User: The target is a peptidylprolyl isomerase, or one domain of it, and the binder is a nanobody. How does the starting design sit on it?

Target: MSELKIEKIAPGDGKTFPTVGSLVTIHYEGTLENGKKFDSSRDRGKPFQTYIGVGQVIKGWDQGIPTLSLGEKAKLTIPGPLAYGPRGFPGLIPPNATLIFEVELLGIDN

Starting nanobody: QVQLVESGGGLVQAGDSLRLSCAASGRTFNNPLRGWFRQALGKEREFVAVITYFGSLTYYTDSVKGRFTISRDNAKNTVYLQMNSLKPEDTAVYYCARFRDDEFDEADMEKSVDYWGQGTQVTVSS

Here is the predicted structure of the unmutated complex.
Amino acid sequence: MSELKIEKIAPGDGKTFPTVGSLVTIHYEGTLENGKKFDSSRDRGKPFQTYIGVGQVIKGWDQGIPTLSLGEKAKLTIPGPLAYGPRGFPGLIPPNATLIFEVELLGIDN
Amino acid sequence: QVQLVESGGGLVQAGDSLRLSCAASGRTFNNPLRGWFRQALGKEREFVAVITYFGSLTYYTDSVKGRFTISRDNAKNTVYLQMNSLKPEDTAVYYCARFRDDEFDEADMEKSVDYWGQGTQVTVSS
């Protein structure tokens, strides 16, 4: 079974964590294992918002983001089954690709 | 279970812009691939655009590339289609769609859809 790997980069407040269904606000940068960037909220200049823990994003985020406290930066290494799976996305995400996300948890709304 | 509701259609003149919205009822808990198709009178339904989880990976049919922009707002469970420089050839019923999470076939996009909206009419007069 492939496992999500989380490497903490900078601490958060250590006390405020997302729960299932929280609306989170995140800056992120996503790269493939070979270092090719496929996505970045920072390039768009606007943080990304999503409900977490409910299947609105890839499984690796739903598992990993709730372990971060408010303000935390982390690197998530997400194996293919927890990301885009065997299909990938044509022209950008290969089948079964492992994705690497640097994320910063900027906000949590219950 | 899942309902997709389009809005924003109407009658406009060539060269105008129009923005379609597609709201999903409730929160969706699987397969966040969303897209737009259209069907002109007497023609087969055709793919227009698709957008992925985070809103930055997009794909368009050639006839709308550079004029149409798909976007999404996960906080509102809503997908948008901004249609600029409209032409009479863009006249159609526009359907939003949700794709199956186990299948996405670029060669046959329509067969990868598991839920359709009811459609909204866009009419572009010359």
């Amino acid at each position: 079974m492939s496992e999500l790997k989380i490497e903490k980069i900078a601490p958060g407040d250590g006390k405020t964590f997302p729960t299932v269904g929280s609306l989170v606000t995140i800056h992120y940068e996503g790269t493939l294992e070979n270092g090719k960037k496929f996505d970045s909220s920072r390039d768009r200049g606007k943080p990304f918002q999503t409900y977490i823990g409910v299947g609105q994003v890839i499984k690796g985020w739903d598992q990993g983001i709730p372990t971060l406290s408010l303000g935390e930066k982390a690197k998530l290494t997400i194996p293919g089954p927890l990301a885009y799976g065997p299909r990938g996305f044509p022209g950008l995400i290969p089948p079964n690709a492992t994705l690497i996300f640097e994320v910063e948890l900027l906000g949590i709304d219950n | 279970q899942v309902q997709l509701v389009e809005s924003g259609g109407g009658l406009v003149q060539a060269g105008d812009s129009l923005r379609l919205s597609c709201a999903a009822s409730g929160r969706t808990f699987n397969n966040p691939l969303r897209g737009w198709f259209r069907q002109a009178l007497g023609k087969e339904r055709e793919f227009v655009a698709v957008i992925t989880y985070f809103g930055s990976l997009t794909y368009y049919t050639d006839s709308v590339k550079g004029r149409f922009t798909i976007s999404r707002d996960n906080a509102k469970n809503t997908v948008y289609l901004q249609m600029n420089s409209l032409k009479p050839e863009d006249t159609a019923v526009y359907y939003c769609a949700r794709f199956r999470d186990d299948e996405f076939d670029e060669a046959d996009m329509e067969k990868s859809v598991d839920y359709w909206g009811q459609g909204t009419q866009v009419t572009v007069s010359s």

Reply: Mostly through CDR2, numbering sequentially along each chain rather than by an antibody scheme. Binder F54 fills a hydrophobic pocket formed by target Y28, F48, V57, I58, W61 and F101. Binder Y53 lies against target V57, I58 and Y84, and S56 hydrogen-bonds to target D39. Binder T52, L57, F104 and E106 rest along the target loop from R87 to I93, while framework N74 meets target T50 and Q56. Every structure and binding effect here is a model's prediction, not an experimental finding.

User: If we make F104->W in the binder's CDR3, do we lose affinity?

Reply: No, predicted affinity is kept. Tryptophan preserves phenylalanine's packing against target R87 and P90 and also reaches F89. The larger ring brings no clear benefit, so the starting design remains the parent, the best so far and the base for the next substitution.

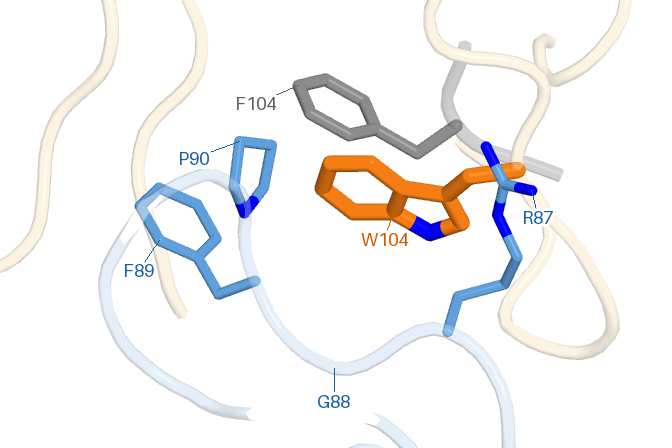
F104->W near target R87, F89 and P90, with the old side chain gray, the new one orange and target residues blue. Each close-up shows one of several predicted models, with close polar atoms joined by dashes; only those that persist from model to model count as bonds in the text.

User: Could F29->W in CDR1 cost the binder some of its grip?

Reply: No, the modelled grip stays as before. F29 only grazes target V54 and G55, while W29 hydrogen-bonds to target V54 and Q56, backbone to backbone. Those bonds don't use the new ring, and the substitution is not kept.

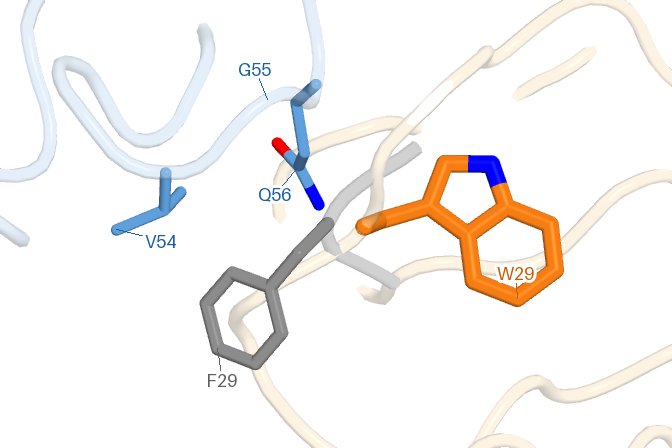
F29->W beside target V54, G55 and Q56.

User: Explain briefly how F29->H/L57->I changes binding.

Reply: It erodes predicted binding, and no reliable pose emerges. In the parent, CDR2's L57 nestles against target F89, L92 and I93. Isoleucine branches closer to the backbone and may fit there poorly, but histidine's share of the loss can't be separated out. Both are dropped.

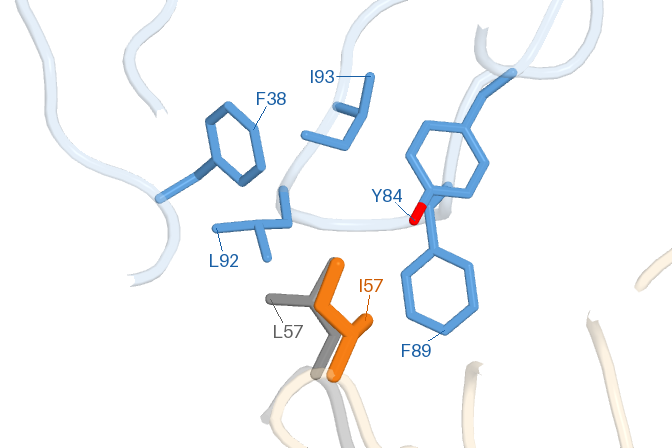
L57->I with target F38, Y84, F89, L92 and I93.

User: Real talk, is R27->H/D105->Y bad news for binding?

Reply: Yes, predicted binding suffers, so the parent stays. Neither R27 in CDR1 nor D105 in CDR3 has a lasting hold on the target, and the new design can't be placed confidently. The contacts don't explain this loss.

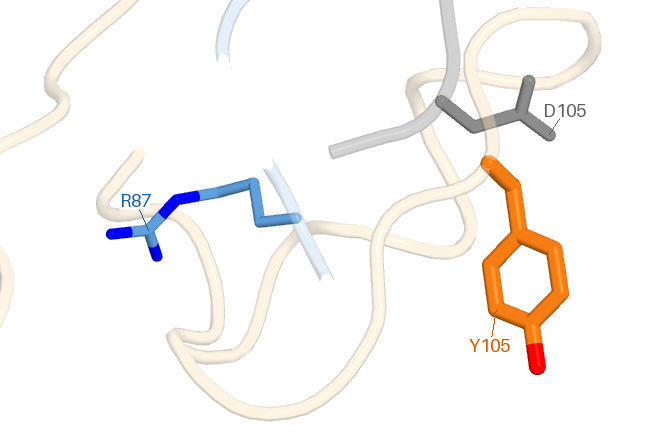
D105->Y near target R87.

User: How's binding affected by G55->F in CDR2?

Reply: Positively, the predictions say, and this becomes the parent. Glycine makes no consistent contact, whereas phenylalanine lies against target R44, plausibly because a flat ring suits arginine's broad side chain. Binder S56 engages target D39 more fully and Y53 reaches target Q56, although F54 loses target V57 and F104 stops packing on target R87.

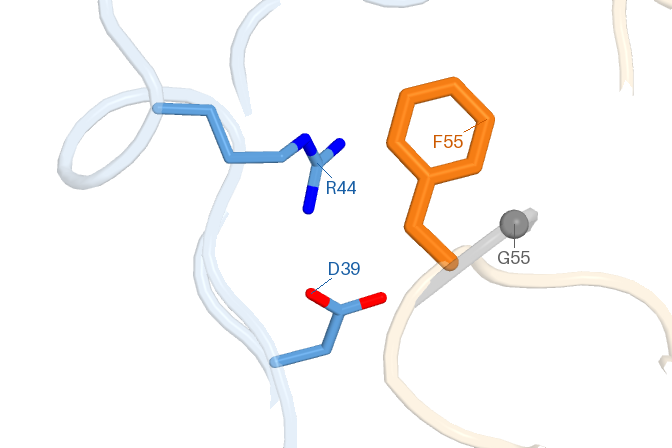
G55->F beside target D39 and R44.

User: If we make V50->M/S56->I, both in CDR2, do we lose affinity?

Reply: Yes, predicted affinity falls sharply, with no dependable pose. In the parent, V50 touches target F89, and S56 hydrogen-bonds to target D39 through both side chain and backbone. Isoleucine has no hydroxyl to offer that acid, and methionine may crowd F89. Either could be responsible, and neither is kept.

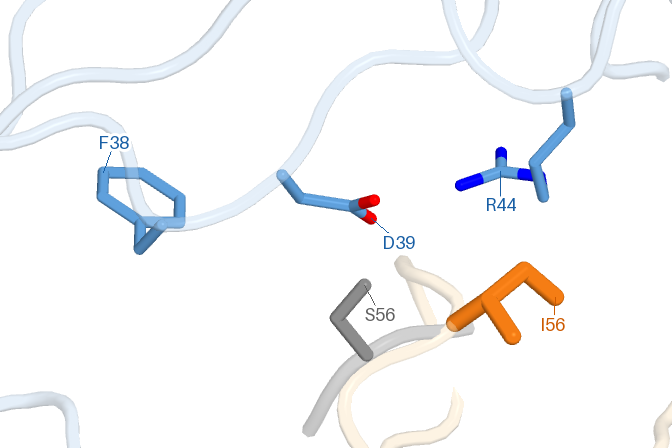
S56->I with target F38, D39 and R44.

User: Could F55->L cost the binder some of its grip?

Reply: Yes, the modelled grip loosens and the pose becomes uncertain. Leucine is still hydrophobic but lacks the flat face that F55 presents to target R44. That suggests shape matters here as well as greasiness, and F55 stays.

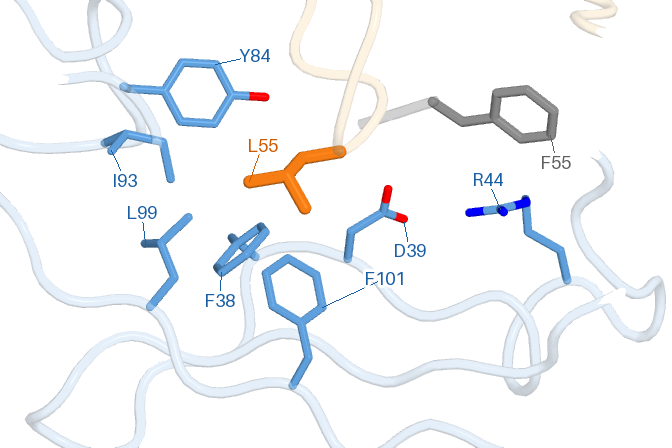
F55->L laid onto the earlier design's pose, with target residues including F38, D39, R44 and Y84.

User: Explain briefly how F104->D changes binding.

Reply: It weakens predicted binding and is set aside. Binder F104 covers target P90 and makes a backbone hydrogen bond to target R87. Aspartate gives up both and only brushes R87, despite their opposite charges. Binder F54 gains target D39, but S56 loses its backbone bond to that residue and L57 loses target I93. Since tryptophan is tolerated, a ring against the proline seems to be what counts.

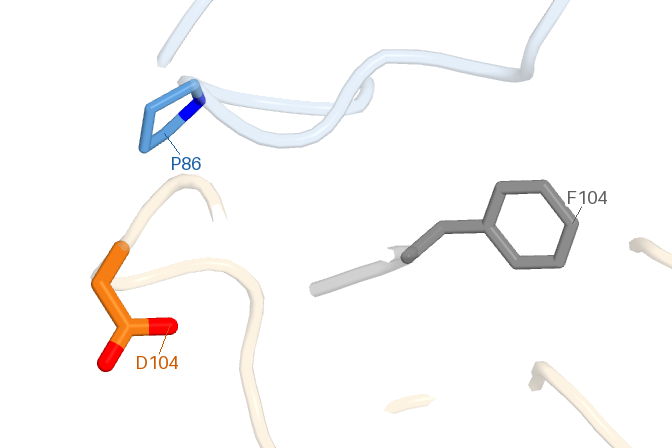
F104->D near target P86, with the old binder laid onto the new pose.

User: Real talk, is F54->R bad news for binding?

Reply: Yes, computed binding suffers. F54 occupies the target's aromatic pocket, while arginine touches only target V57 and I58, probably because burying its charge is costly. Binder F55 moves in against target Y28, I58 and W61, but T52 loses target Y84 and Y53 loses target V57 and I58. The parent keeps F54.

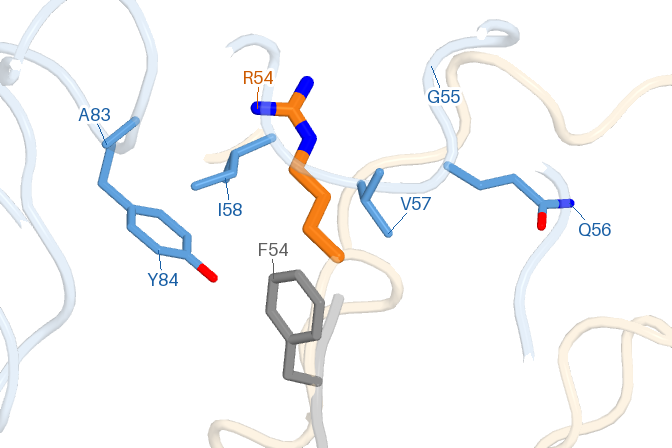
F54->R with target Q56, V57, I58 and Y84, the old binder laid onto the new pose.

User: How's binding affected by D105->E?

Reply: It isn't, really, in the predictions. Both acids merely skim target R87, so the extra length buys no firm salt bridge. Binder F29 slips off target V54 at no evident cost, and the parent is unchanged.

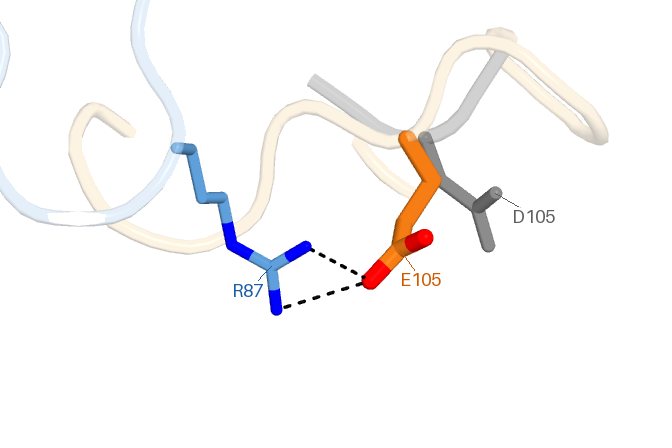
D105->E near target R87.

User: If we make P32->G/F54->M, in CDR1 and CDR2, do we lose affinity?

Reply: No, predicted affinity holds about level. Methionine retains target F48, W61 and F101 but not Y28 or I58, so a flexible hydrophobic chain seems a passable pocket filler, at least in this pairing. Position 32 stays marginal, near target G55. Binder L33 gains target F89, while S56 loses its backbone bond to target D39. The pair is not carried forward.

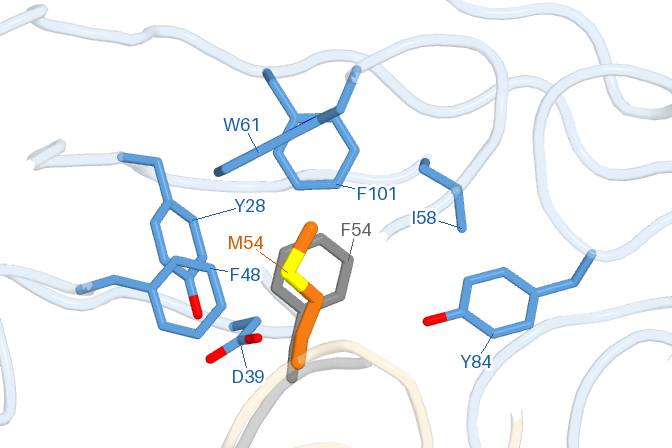
F54->M among target Y28, F48, I58, W61 and F101.

User: Could T52->D in CDR2 cost the binder some of its grip?

Reply: No, the modelled grip tightens, making this the new parent. Aspartate keeps threonine's packing on target Y84 and F89 and adds a hydrogen bond to Y84, whose hydroxyl is a natural partner for a carboxylate. The pose also shifts: binder L33 settles on target R87 and F89, F54 reaches target Q56, and Y53 leaves target V57, I58 and Y84. The gain may reflect both the bond and the new seating.

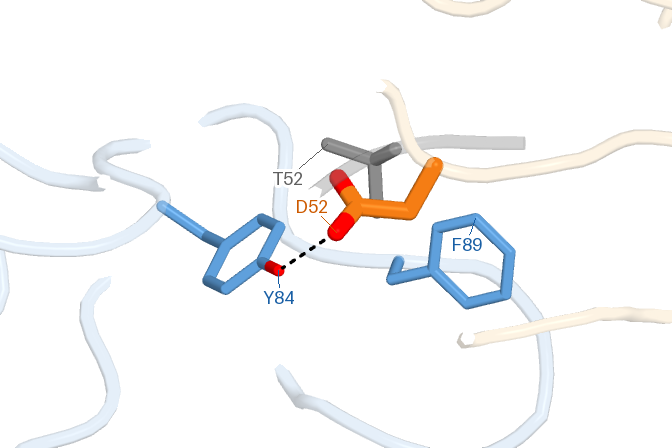
T52->D with target Y84 and F89.

User: Explain briefly how F29->S/M109->P changes binding.

Reply: It boosts predicted binding, and both substitutions join the parent. F29 in CDR1 only grazes target V54, as M109 in CDR3 does target P90, and neither replacement has a steady contact. The interface doesn't explain the gain. Proline might stiffen CDR3, but neither substitution can be credited alone.

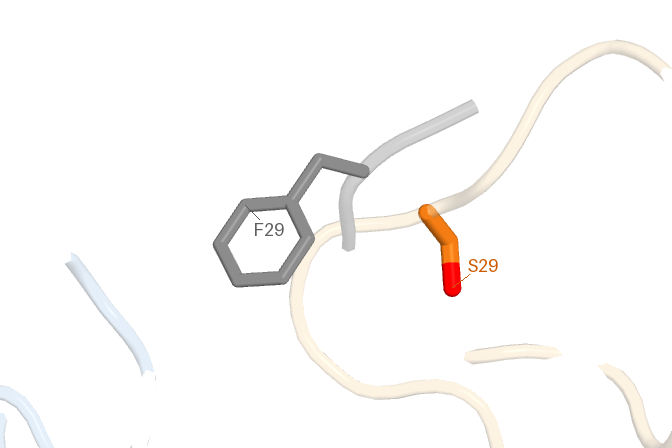
F29->S, with the old binder laid onto the new pose and no target residue close enough to draw.

User: Real talk, is F99->Y in CDR3 bad news for binding?

Reply: Yes, predicted binding suffers badly, so F99 stays. It has only a glancing contact with target R87, and tyrosine has no stable one. Binder N31 also loses its hydrogen bonds to R87, and F55 loses target V57. The added hydroxyl may disturb how the binder's loops sit together.

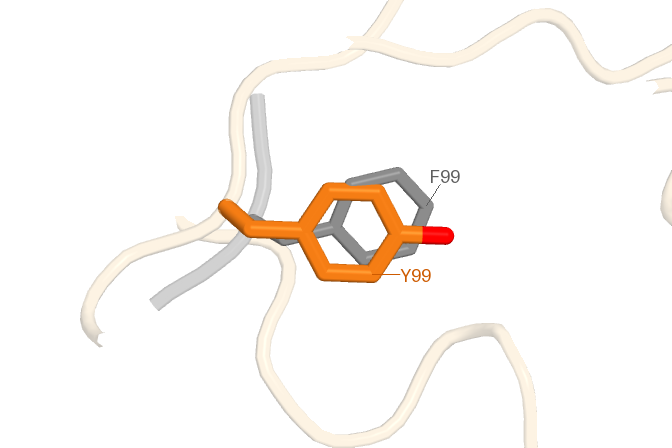
F99->Y, with the old binder laid onto the new pose and no target residue within drawing range.

User: How's binding affected by L33->V in CDR1?

Reply: Very negatively in the predictions, and L33 is retained. Leucine spans target R87 and F89, while the shorter valine reaches only R87. Binder N31 loses a hydrogen bond to R87, and F55 again loses target V57. Leucine's reach appears to support the surrounding interface.

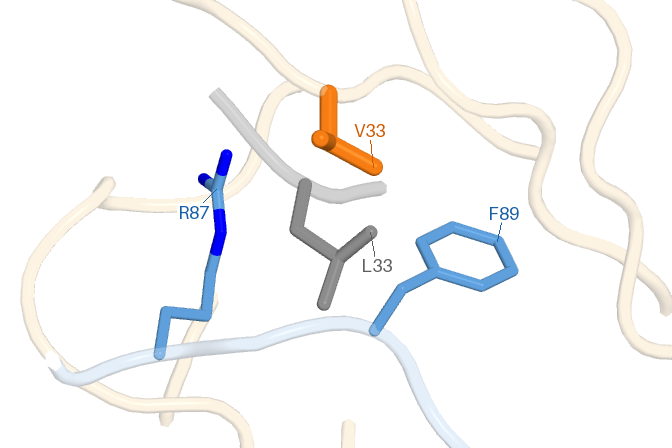
L33->V beside target R87 and F89.

User: If we make L57->K, do we lose affinity?

Reply: Yes, predicted affinity drops steeply and no trustworthy pose remains. Binder L57 sits among target F38, D39, Y84, F89, L92 and I93. Lysine probably brings charge into too greasy a patch, even with D39 nearby. The parent keeps leucine.

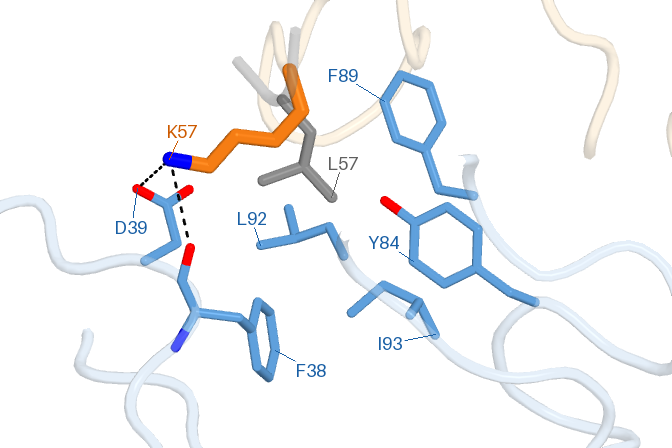
L57->K among target F38, D39, Y84, F89, L92 and I93.

User: Which design comes out best overall?

Reply: The one carrying F29->S/T52->D/G55->F/M109->P. It is predicted to bind far better than the start, with a confidently modelled interface.

Final nanobody: QVQLVESGGGLVQAGDSLRLSCAASGRTSNNPLRGWFRQALGKEREFVAVIDYFFSLTYYTDSVKGRFTISRDNAKNTVYLQMNSLKPEDTAVYYCARFRDDEFDEADPEKSVDYWGQGTQVTVSS

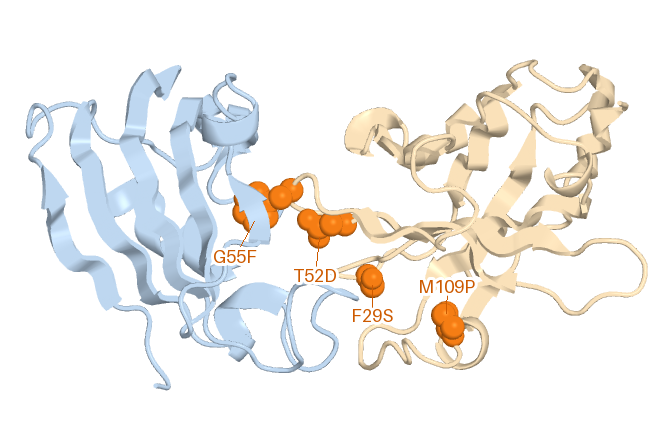
The final complex, target pale blue and binder pale orange, with side chains that differ from the start as orange spheres.

User: So what does this target want from a binder?

Reply: The predictions favor an aromatic ring in the pocket lined by target Y28, F48, V57, I58, W61 and F101. Binder F54 supplies it at the start, but in the final pose F55 does, with F54 alongside on target Q56, V57, I58 and Y84. They also favor aspartate at binder 52 to hydrogen-bond to target Y84, and leucine at 57 in the neighboring hydrophobic patch.

Along the target's R87 to I93 loop, the favored design has hydrophobic L33, V50 and Y59 against target F89, and an aromatic residue at 104 over target P90. Polar partners complete the hold: binder N31 and the backbone of R100 hydrogen-bond to target R87, D101 forms a salt bridge with it, and E106 bonds to the backbone of target G91.

The predictions argue against a positive charge at binder 54 or 57, an acid at 104, leucine in place of F55, a shorter side chain at 33, and an added hydroxyl at 99, even though F99 hardly meets the target.